Side-chain choices in an antibody Fv designed against 2-iminobutanoate/2-iminopropanoate deaminase

The starting design was an antibody Fv whose heavy chain (HC) and light chain (LC) sat across a loop and neighbouring helices of the 2-iminobutanoate/2-iminopropanoate deaminase from Thermodesulfobacteriota. All structures and effects on binding described here were computed, not measured. Residues are numbered sequentially along each chain, without an antibody numbering scheme.

Target: MAIATIHTDKAPAAVGPYSQAVQSGNMIFVSGQLGLIPEKGALAPGFKEQTRQALQNMQAILEAGNSSLSQVLSVDVFVTDMSRFADLNAIYEEFFSDHAPARAAIEVKGLPLGGLVEFKCIALVD

Starting design: VH: QVQLQESGAGLVKPSETLSLTCGVAGGSISGHTLSWIRQPPGKGLEWIGEIYNLRHTDYNPSLKSRVTISVDTSKSQFSLKLSSVTAADTAVYYCARDKAELGLAGTPVYWGQGTLVTVSS VL: DIQMTQSPSILSASVGDRVTITCRASQSVDGSVAWYQQKPGKAPTLVIYDDTNLYSGVPSRFSGTESGTEFTLTISSLQPDDFATYYCQQPSSDTSTFGQGTKLEIK

A model of the two together, with the target as the first chain:
Amino acid sequence: MAIATIHTDKAPAAVGPYSQAVQSGNMIFVSGQLGLIPEKGALAPGFKEQTRQALQNMQAILEAGNSSLSQVLSVDVFVTDMSRFADLNAIYEEFFSDHAPARAAIEVKGLPLGGLVEFKCIALVD
Amino acid sequence: QVQLQESGAGLVKPSETLSLTCGVAGGSISGHTLSWIRQPPGKGLEWIGEIYNLRHTDYNPSLKSRVTISVDTSKSQFSLKLSSVTAADTAVYYCARDKAELGLAGTPVYWGQGTLVTVSS
Amino acid sequence: DIQMTQSPSILSASVGDRVTITCRASQSVDGSVAWYQQKPGKAPTLVIYDDTNLYSGVPSRFSGTESGTEFTLTISSLQPDDFATYYCQQPSSDTSTFGQGTKLEIK
Repeated sequence: MAIATIHTDKAPAAVGPYSQAVQSGNMIFVSGQLGLIPEKGALAPGFKEQTRQALQNMQAILEAGNSSLSQVLSVDVFVTDMSRFADLNAIYEEFFSDHAPARAAIEVKGLPLGGLVEFKCIALVD
Repeated sequence: QVQLQESGAGLVKPSETLSLTCGVAGGSISGHTLSWIRQPPGKGLEWIGEIYNLRHTDYNPSLKSRVTISVDTSKSQFSLKLSSVTAADTAVYYCARDKAELGLAGTPVYWGQGTLVTVSS
Repeated sequence: DIQMTQSPSILSASVGDRVTITCRASQSVDGSVAWYQQKPGKAPTLVIYDDTNLYSGVPSRFSGTESGTEFTLTISSLQPDDFATYYCQQPSSDTSTFGQGTKLEIK
């Protein structure tokens, strides 16, 4: 089965040995997204802004792969401070208002670049 | 520890260009937000602008036509130029840098001591 | 452009008082407000970042809250070292704005 790579300038460029997303068959696997501002390459200025930016980045990659937030099956959420989880949920709800995928949320010791939140997802294509 | 120090002329004539340099010791400037903030005597803080990752600049819209922020990586320095100054530009000028461990681009954490620049005939 | 309106401009209080300083954004924001303390002749120092987080070395009597467009800095029991001017800041992706400042002075 062929593996296609997905790329868009509307999300942060892959800056290491990974793709923004890969697709095989009817499934797309989106790499973990930090709250990086695509054009600037900087983290957004705070937890809530990074949460929103990371979800926007994930959405842009899904759309570049002919998928959408409504086709997401599973989301992994990584935070460095679980006490902020209610703030995350409020913003997350805006993106998943009509459809709620399966979800795990984990507090981690650290994220790349000093990020505060990261999202990874698996979705259907078409 | 990261230390910042402003330098430049403390007196500038009206219509000329204010020019300041900030030296950064004990830390890097690459991958950071480097900012200039000023404070007119007895007044509040005013953000002038910033440069991120040595190239992306953002400026206060009210100053944008007169402001240039640049970087000299070989000297670990960044600079402010403010053209066509008037008495309203008299202020203490601070340089500042963010702190990566906080995950907060655009939030000044390390500040210089500040330098007074007076615009006077 | 987001404007940050800070109130009050001057706050007179006694040691031991609970004081609250408010910063209001001109339009809805996600947050990320920072609070700075500044003493005369000195550079500002960070107190609170990202709305509610206490910066390292800052006493626990300082706290921050966020509700909609309103952001607060509270000092639960004012100490002599706390008399200073306080500024809020909203960093954003393309501009940054400071509030006008609140001078906290002894009554």

CDR-H2 faced the target loop around Lys40. HC Glu50 and Asp58 formed salt bridges with that lysine, HC His56 lay against it, and HC Tyr52 covered target Lys40, Gly41 and Ala42. Further along the loop, LC Ser32 and Pro91 met target Pro45, and HC Leu104 met Gly46. At the helices, LC Asp30, Asp50 and Glu66 paired with target Arg52, Arg84 and Lys48, respectively. Each variant was built on and compared with the best design so far, called the current lead.

1. LC Thr52Tyr, in CDR-L2, increased predicted affinity and was carried forward. The threonine had made no lasting contact with the target, whereas the tyrosine rested against Arg84 on a target helix. An aromatic ring offers a broad surface to an arginine side chain, and its greater reach probably explained the gain.

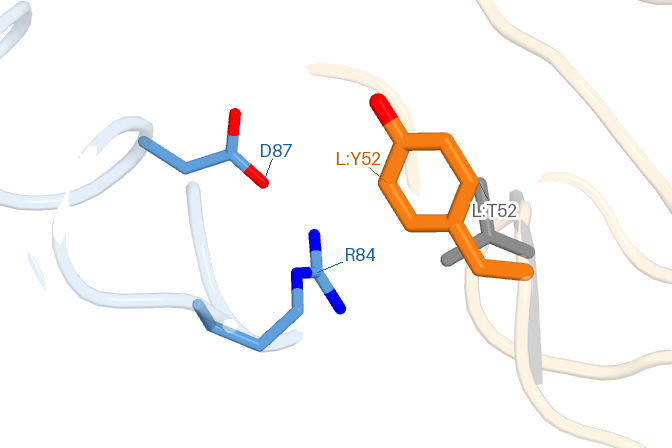
LC Thr52Tyr with target Arg84 and Asp87, showing the old side chain in gray, the new one in orange and target residues in blue. In every panel, a dashed line is a polar contact in that particular model; the text goes by what most predictions agree on, which may be fewer bonds.

2. With HC Gly103Pro/LC Asp30Phe, in CDR-H3 and CDR-L1, the modelled interface deteriorated sharply. In the current lead, the HC Gly103 backbone hydrogen-bonded to target Gln50, while LC Asp30 lay against target Lys48 and Glu49 and formed a salt bridge with Arg52. The variant could not be placed reliably on the target, so its contacts were unknown. Proline restricts the backbone and phenylalanine cannot replace a charge pair, so either could have been responsible.

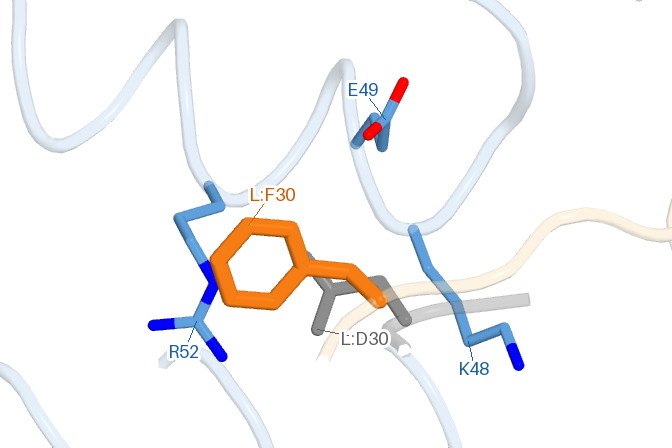
LC Asp30Phe with target Lys48, Glu49 and Arg52.

3. HC His56Asp/LC Asp30Ser was predicted to be severely damaging. In CDR-H2, the new aspartate lost the histidine's contact with target Lys40. In CDR-L1, serine still touched target Glu49 but gave up the Arg52 salt bridge and a hydrogen bond to Lys48. Both variants lacking LC Asp30 had fared badly, suggesting that its charge mattered, although each carried a second mutation.

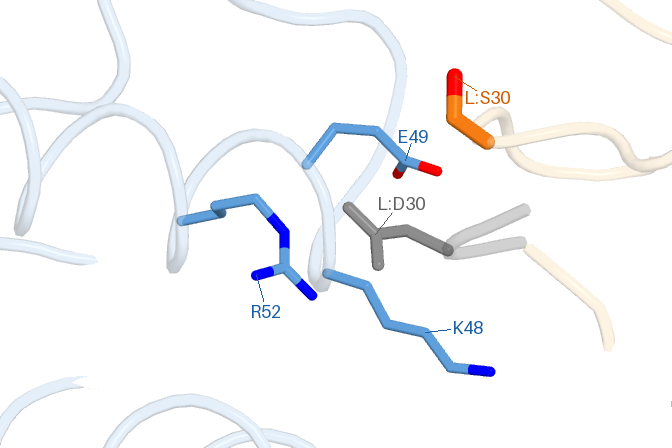
LC Asp30Ser with target Lys48, Glu49 and Arg52.

4. HC Tyr52Ala/His56Ser, both in CDR-H2, improved the modelled interface, and the variant became the current lead. Alanine only grazed target Lys40 and Ala42 and lacked the tyrosine's hydrogen bond to Gly41, while serine kept the contact with Lys40. HC Asn53 and Arg55 now hydrogen-bonded to the target backbone at Gly41 and Lys40, respectively, and HC Ala105 settled against Leu43. The smaller side chains may have let CDR-H2 fit the target loop better, outweighing the loss of the HC Glu50 salt bridge and the contacts of HC Gly103 and Leu104.

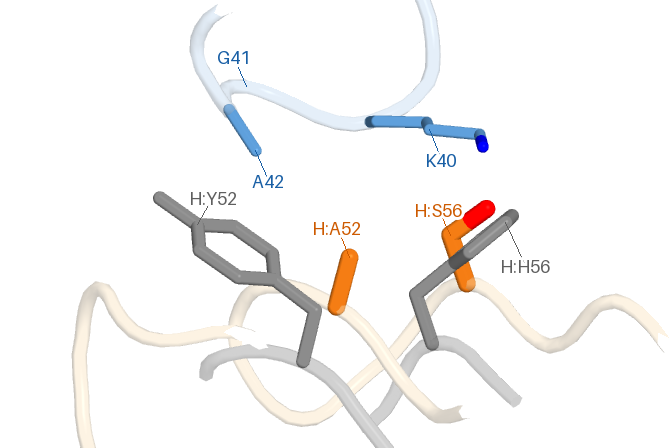
HC Tyr52Ala/His56Ser with target Lys40, Gly41 and Ala42.

5. LC Ser32Thr, in CDR-L1, caused a large decrease in predicted affinity. Serine had only brushed target Pro45 and Gly46 in the current lead, and threonine pressed against both. The contacts of HC Glu50, Gly103 and Leu104 returned, but HC Ala105 left target Leu43, and LC Asp50 lost its packing against Phe47 and its backbone hydrogen bond to Arg84. The added methyl group may have acted as a wedge, shifting the binder away from more valuable contacts.

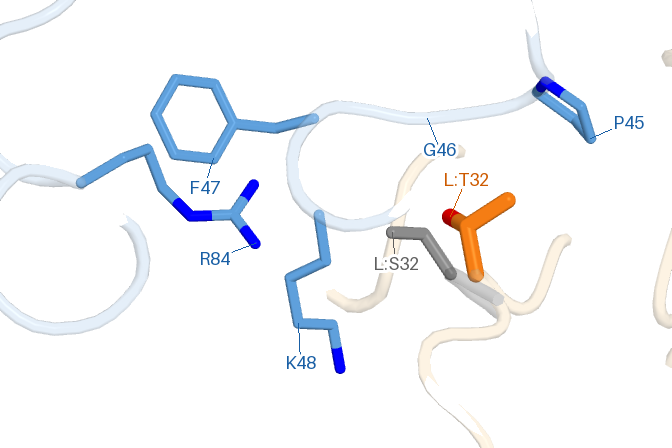
LC Ser32Thr with target Pro45, Gly46, Phe47, Lys48 and Arg84.

6. HC Ala105Gly, in CDR-H3, was predicted to be damaging. The alanine methyl had rested on target Leu43, whereas glycine merely skimmed Leu43, Ala44 and Pro45. The likely cost was a small hydrophobic contact, perhaps compounded by a more flexible loop.

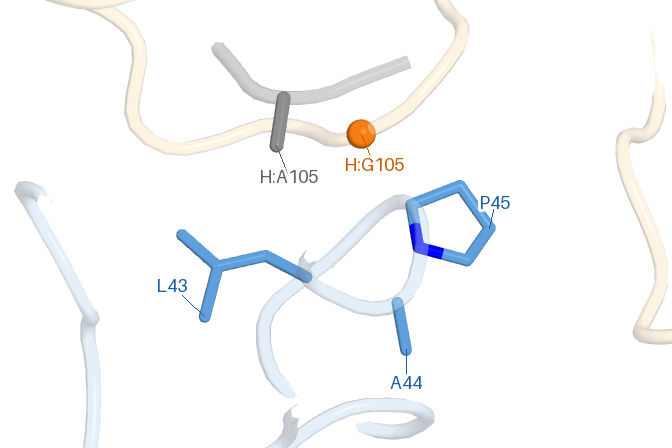
HC Ala105Gly with target Leu43, Ala44 and Pro45.

7. With HC Ala100His/Ala105Met, both in CDR-H3, predicted affinity decreased greatly. Histidine, like the alanine before it, hardly reached target Leu113 and Gly114. Methionine spread beyond target Leu43 to Lys40 and Ala42, and HC Gly103 and Leu104 regained their contacts, but LC Asp50 lost the same interactions as in variant 5. Extra bulk in CDR-H3 may have disturbed the seating of the light chain, though neither mutation could be blamed alone.

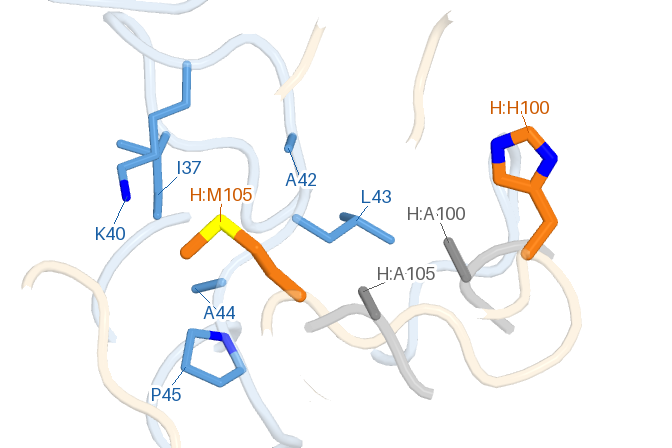
HC Ala100His/Ala105Met with target residues including Lys40, Ala42 and Leu43.

8. HC Ala52Tyr, which restored the starting residue in CDR-H2, made the modelled interface deteriorate substantially. The ring again covered target Lys40, Gly41 and Ala42, and the HC Glu50 salt bridge returned. However, HC Asn53 and Arg55 lost their hydrogen bonds to the target backbone, and LC Asp50 no longer packed against Phe47. This single mutation showed that alanine was favored here with HC Ser56 present, probably because it let its neighbours approach the target loop.

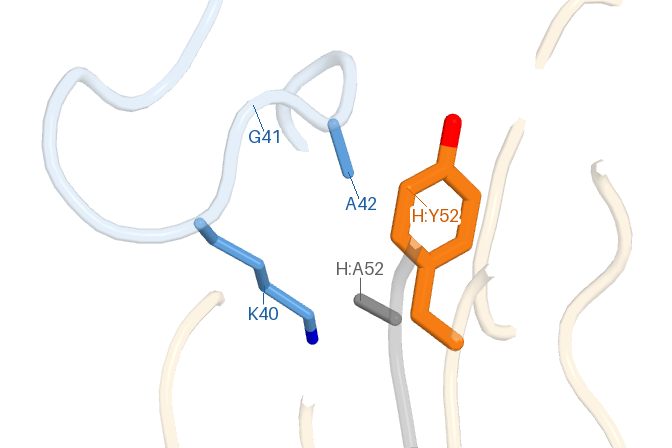
HC Ala52Tyr with target Lys40, Gly41 and Ala42.

9. LC Pro91Ile, in CDR-L3, was predicted to be advantageous and joined the current lead. Both residues lay against target Pro45. Nearby, LC Asp30 gained a backbone-to-backbone hydrogen bond with target Glu49 while losing its packing against Lys48, and the LC Ser93 backbone also bonded to Glu49. Isoleucine plausibly preserved the hydrophobic contact while freeing the backbone from proline's constraint.

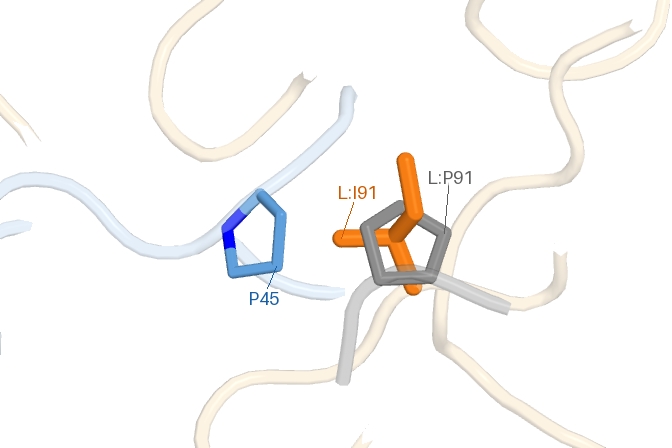
LC Pro91Ile with target Pro45.

10. LC Asp51Tyr, in CDR-L2, decreased predicted affinity. The aspartate had formed salt bridges with both target Lys48 and Arg84, and tyrosine found no stable partner. LC Asp30 also lost its bonds to target Arg52 and Glu49 and sat near the latter's negative charge, while LC Asp50 lost its backbone bond to Arg84. A position between two positive side chains appeared to suit a carboxylate better than a neutral ring.

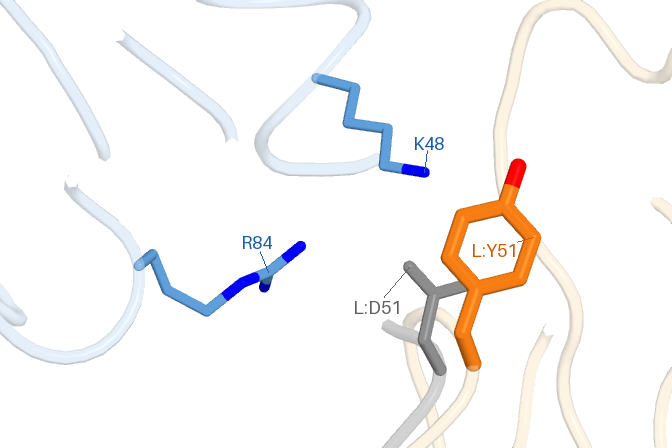
LC Asp51Tyr with target Lys48 and Arg84.

11. With HC Ala105Gly/LC Tyr52Thr, the modelled interface deteriorated. Glycine in CDR-H3 gave up target Leu43 and only grazed Pro45 and Gly46. Threonine in CDR-L2 lost both the packing and the hydrogen bond that tyrosine made with target Arg84 in the current lead. The result agreed with variants 1 and 6, which had tested these positions separately.

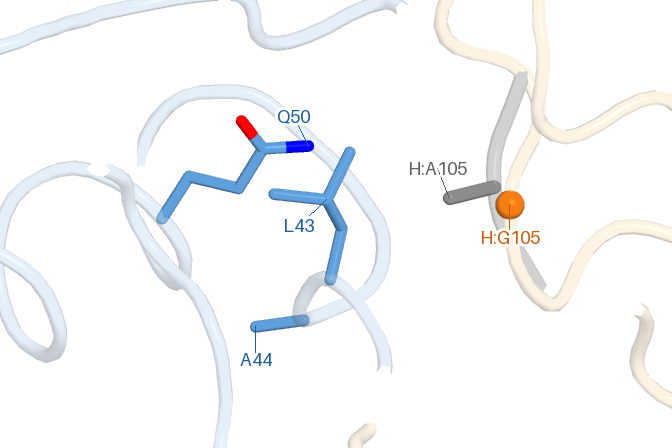
HC Ala105Gly with target Leu43, Ala44 and Gln50.

12. HC Asn53Trp/LC Val29Asp, in CDR-H2 and CDR-L1, was predicted to be tolerated, but brought no clear gain and was not kept. Tryptophan lost the asparagine's hydrogen bonds to the backbone of target Lys40 and Gly41. In exchange, HC Ala52 met target Lys40, and HC Leu54 lay against Glu39 and bonded backbone to backbone with Lys40. The new LC aspartate lost valine's faint contact with target Lys48, and the links from LC Asp30 to Glu49 and LC Asp51 to Lys48 also broke. Gains and losses seemed to cancel.

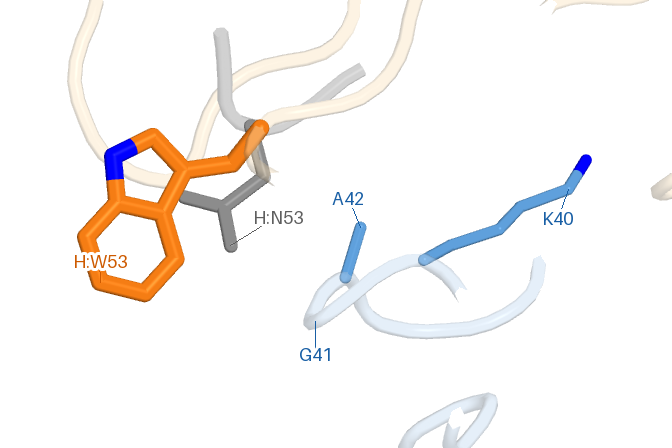
HC Asn53Trp with target Lys40, Gly41 and Ala42.

13. HC Ala105Ile, in CDR-H3, brought a decrease in predicted affinity. Isoleucine kept the contact with target Leu43 and added one with Pro45, so the contacts alone did not explain the result. Since glycine had also fared worse, the site perhaps had room for a methyl group but accommodated a branched side chain poorly.

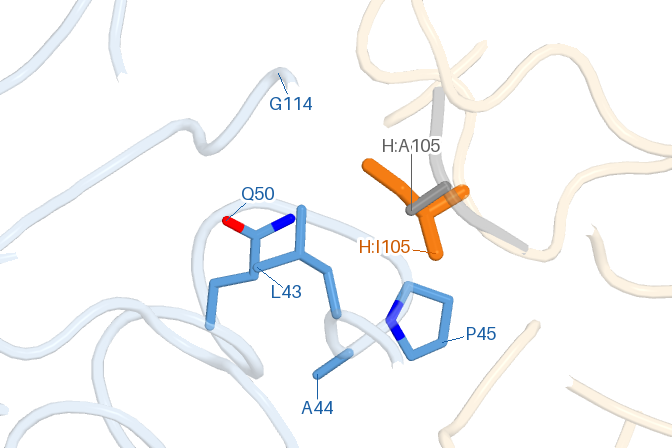
HC Ala105Ile with target residues including Leu43, Ala44 and Pro45.

14. LC Val29Tyr/Asp50Leu, in CDR-L1 and CDR-L2, was predicted to be damaging. Tyrosine lost valine's light touch on target Lys48. Leucine lay against target Gly46, Arg84 and Leu116, but could not reproduce the aspartate's salt bridge with Arg84 or its hydrogen bond to the Phe47 backbone. LC Asp51 also parted from target Lys48. The added packing, including HC Leu102 against target Thr80 and Leu116, apparently did not repay these polar losses, although the two mutations were not separated.

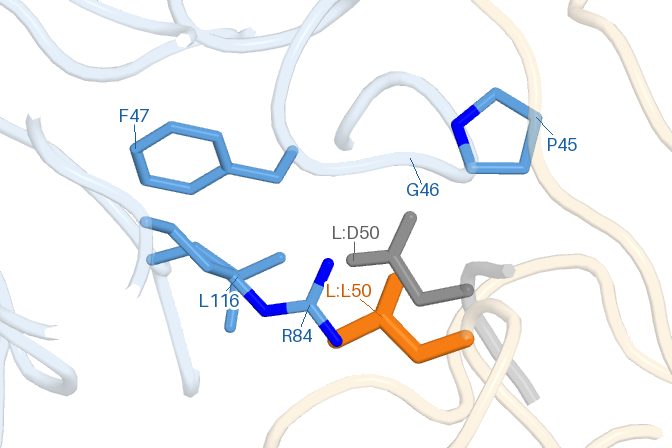
LC Asp50Leu with target Pro45, Gly46, Phe47, Arg84 and Leu116.

15. HC Arg55Lys, in CDR-H2, left predicted affinity essentially unchanged, and the current lead kept its arginine. That residue made only glancing contact with target Glu39 and Lys40, whereas lysine rested more fully against Lys40. The exchange preserved a long, positively charged side chain at a lightly engaged position, which probably explained the neutral result.

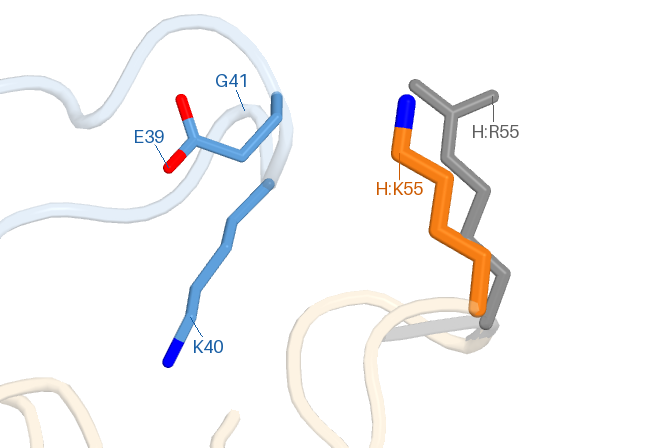
HC Arg55Lys with target Glu39, Lys40 and Gly41.

16. With HC Ala100Thr/LC Asp50Phe, in CDR-H3 and CDR-L2, the modelled interface deteriorated. Threonine, like alanine, stayed at the fringe of target Leu113 and Gly114. Phenylalanine met target Gly46 and Leu116 but lost the Arg84 salt bridge and the Phe47 hydrogen bond. Links from HC Asn53 to target Lys40, LC Asp30 to Glu49 and LC Asp51 to Lys48 disappeared too. As in variant 14, losing the aspartate was a plausible cause, though not an isolated one.

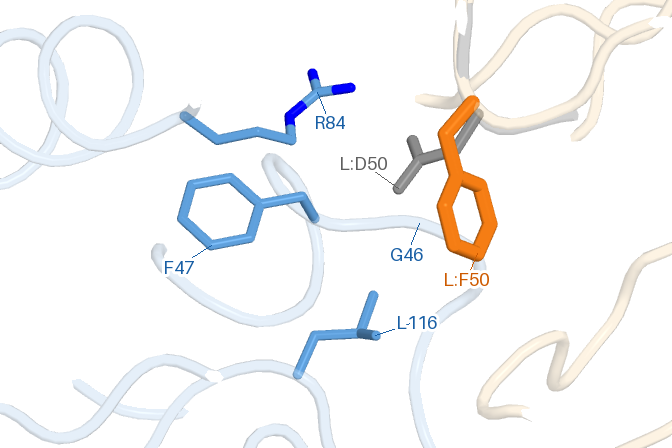
LC Asp50Phe with target Gly46, Phe47, Arg84 and Leu116.

The best design overall was variant 9, which carried HC Tyr52Ala/His56Ser and LC Thr52Tyr/Pro91Ile. Its predicted affinity was far higher than that of the starting design, and its interface was modelled with confidence.

Final design: VH: QVQLQESGAGLVKPSETLSLTCGVAGGSISGHTLSWIRQPPGKGLEWIGEIANLRSTDYNPSLKSRVTISVDTSKSQFSLKLSSVTAADTAVYYCARDKAELGLAGTPVYWGQGTLVTVSS VL: DIQMTQSPSILSASVGDRVTITCRASQSVDGSVAWYQQKPGKAPTLVIYDDYNLYSGVPSRFSGTESGTEFTLTISSLQPDDFATYYCQQISSDTSTFGQGTKLEIK

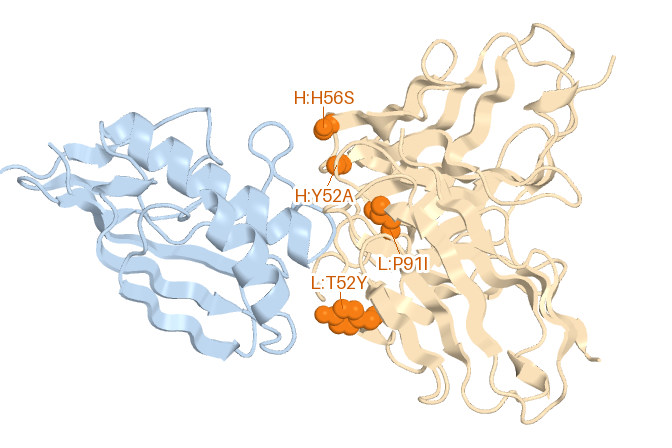
The whole final complex, with the target in pale blue, the binder in pale orange and side chains that differ from the start as orange spheres.

Against the target's helices, the predictions favored acidic light-chain residues: LC Asp30 at target Arg52, LC Asp50 at Arg84 and the Phe47 backbone, and LC Asp51 between Lys48 and Arg84. Only the last was tested alone. They also favored an aromatic residue, LC Tyr52, against target Arg84 and an aliphatic one, LC Ile91, against Pro45.

Along the target loop, the predictions favored small side chains. Alanine at HC 52, alongside serine at HC 56, appeared to let CDR-H2 hydrogen-bond to the backbone of target Lys40 and Gly41, while HC Asp58 paired with the lysine's charge. At HC 105, alanine suited target Leu43 better than glycine or isoleucine did. The models argued against removing the light-chain carboxylates and against adding bulk at HC 52, HC 105 or LC 32, where larger residues touched more of the target yet lowered predicted affinity.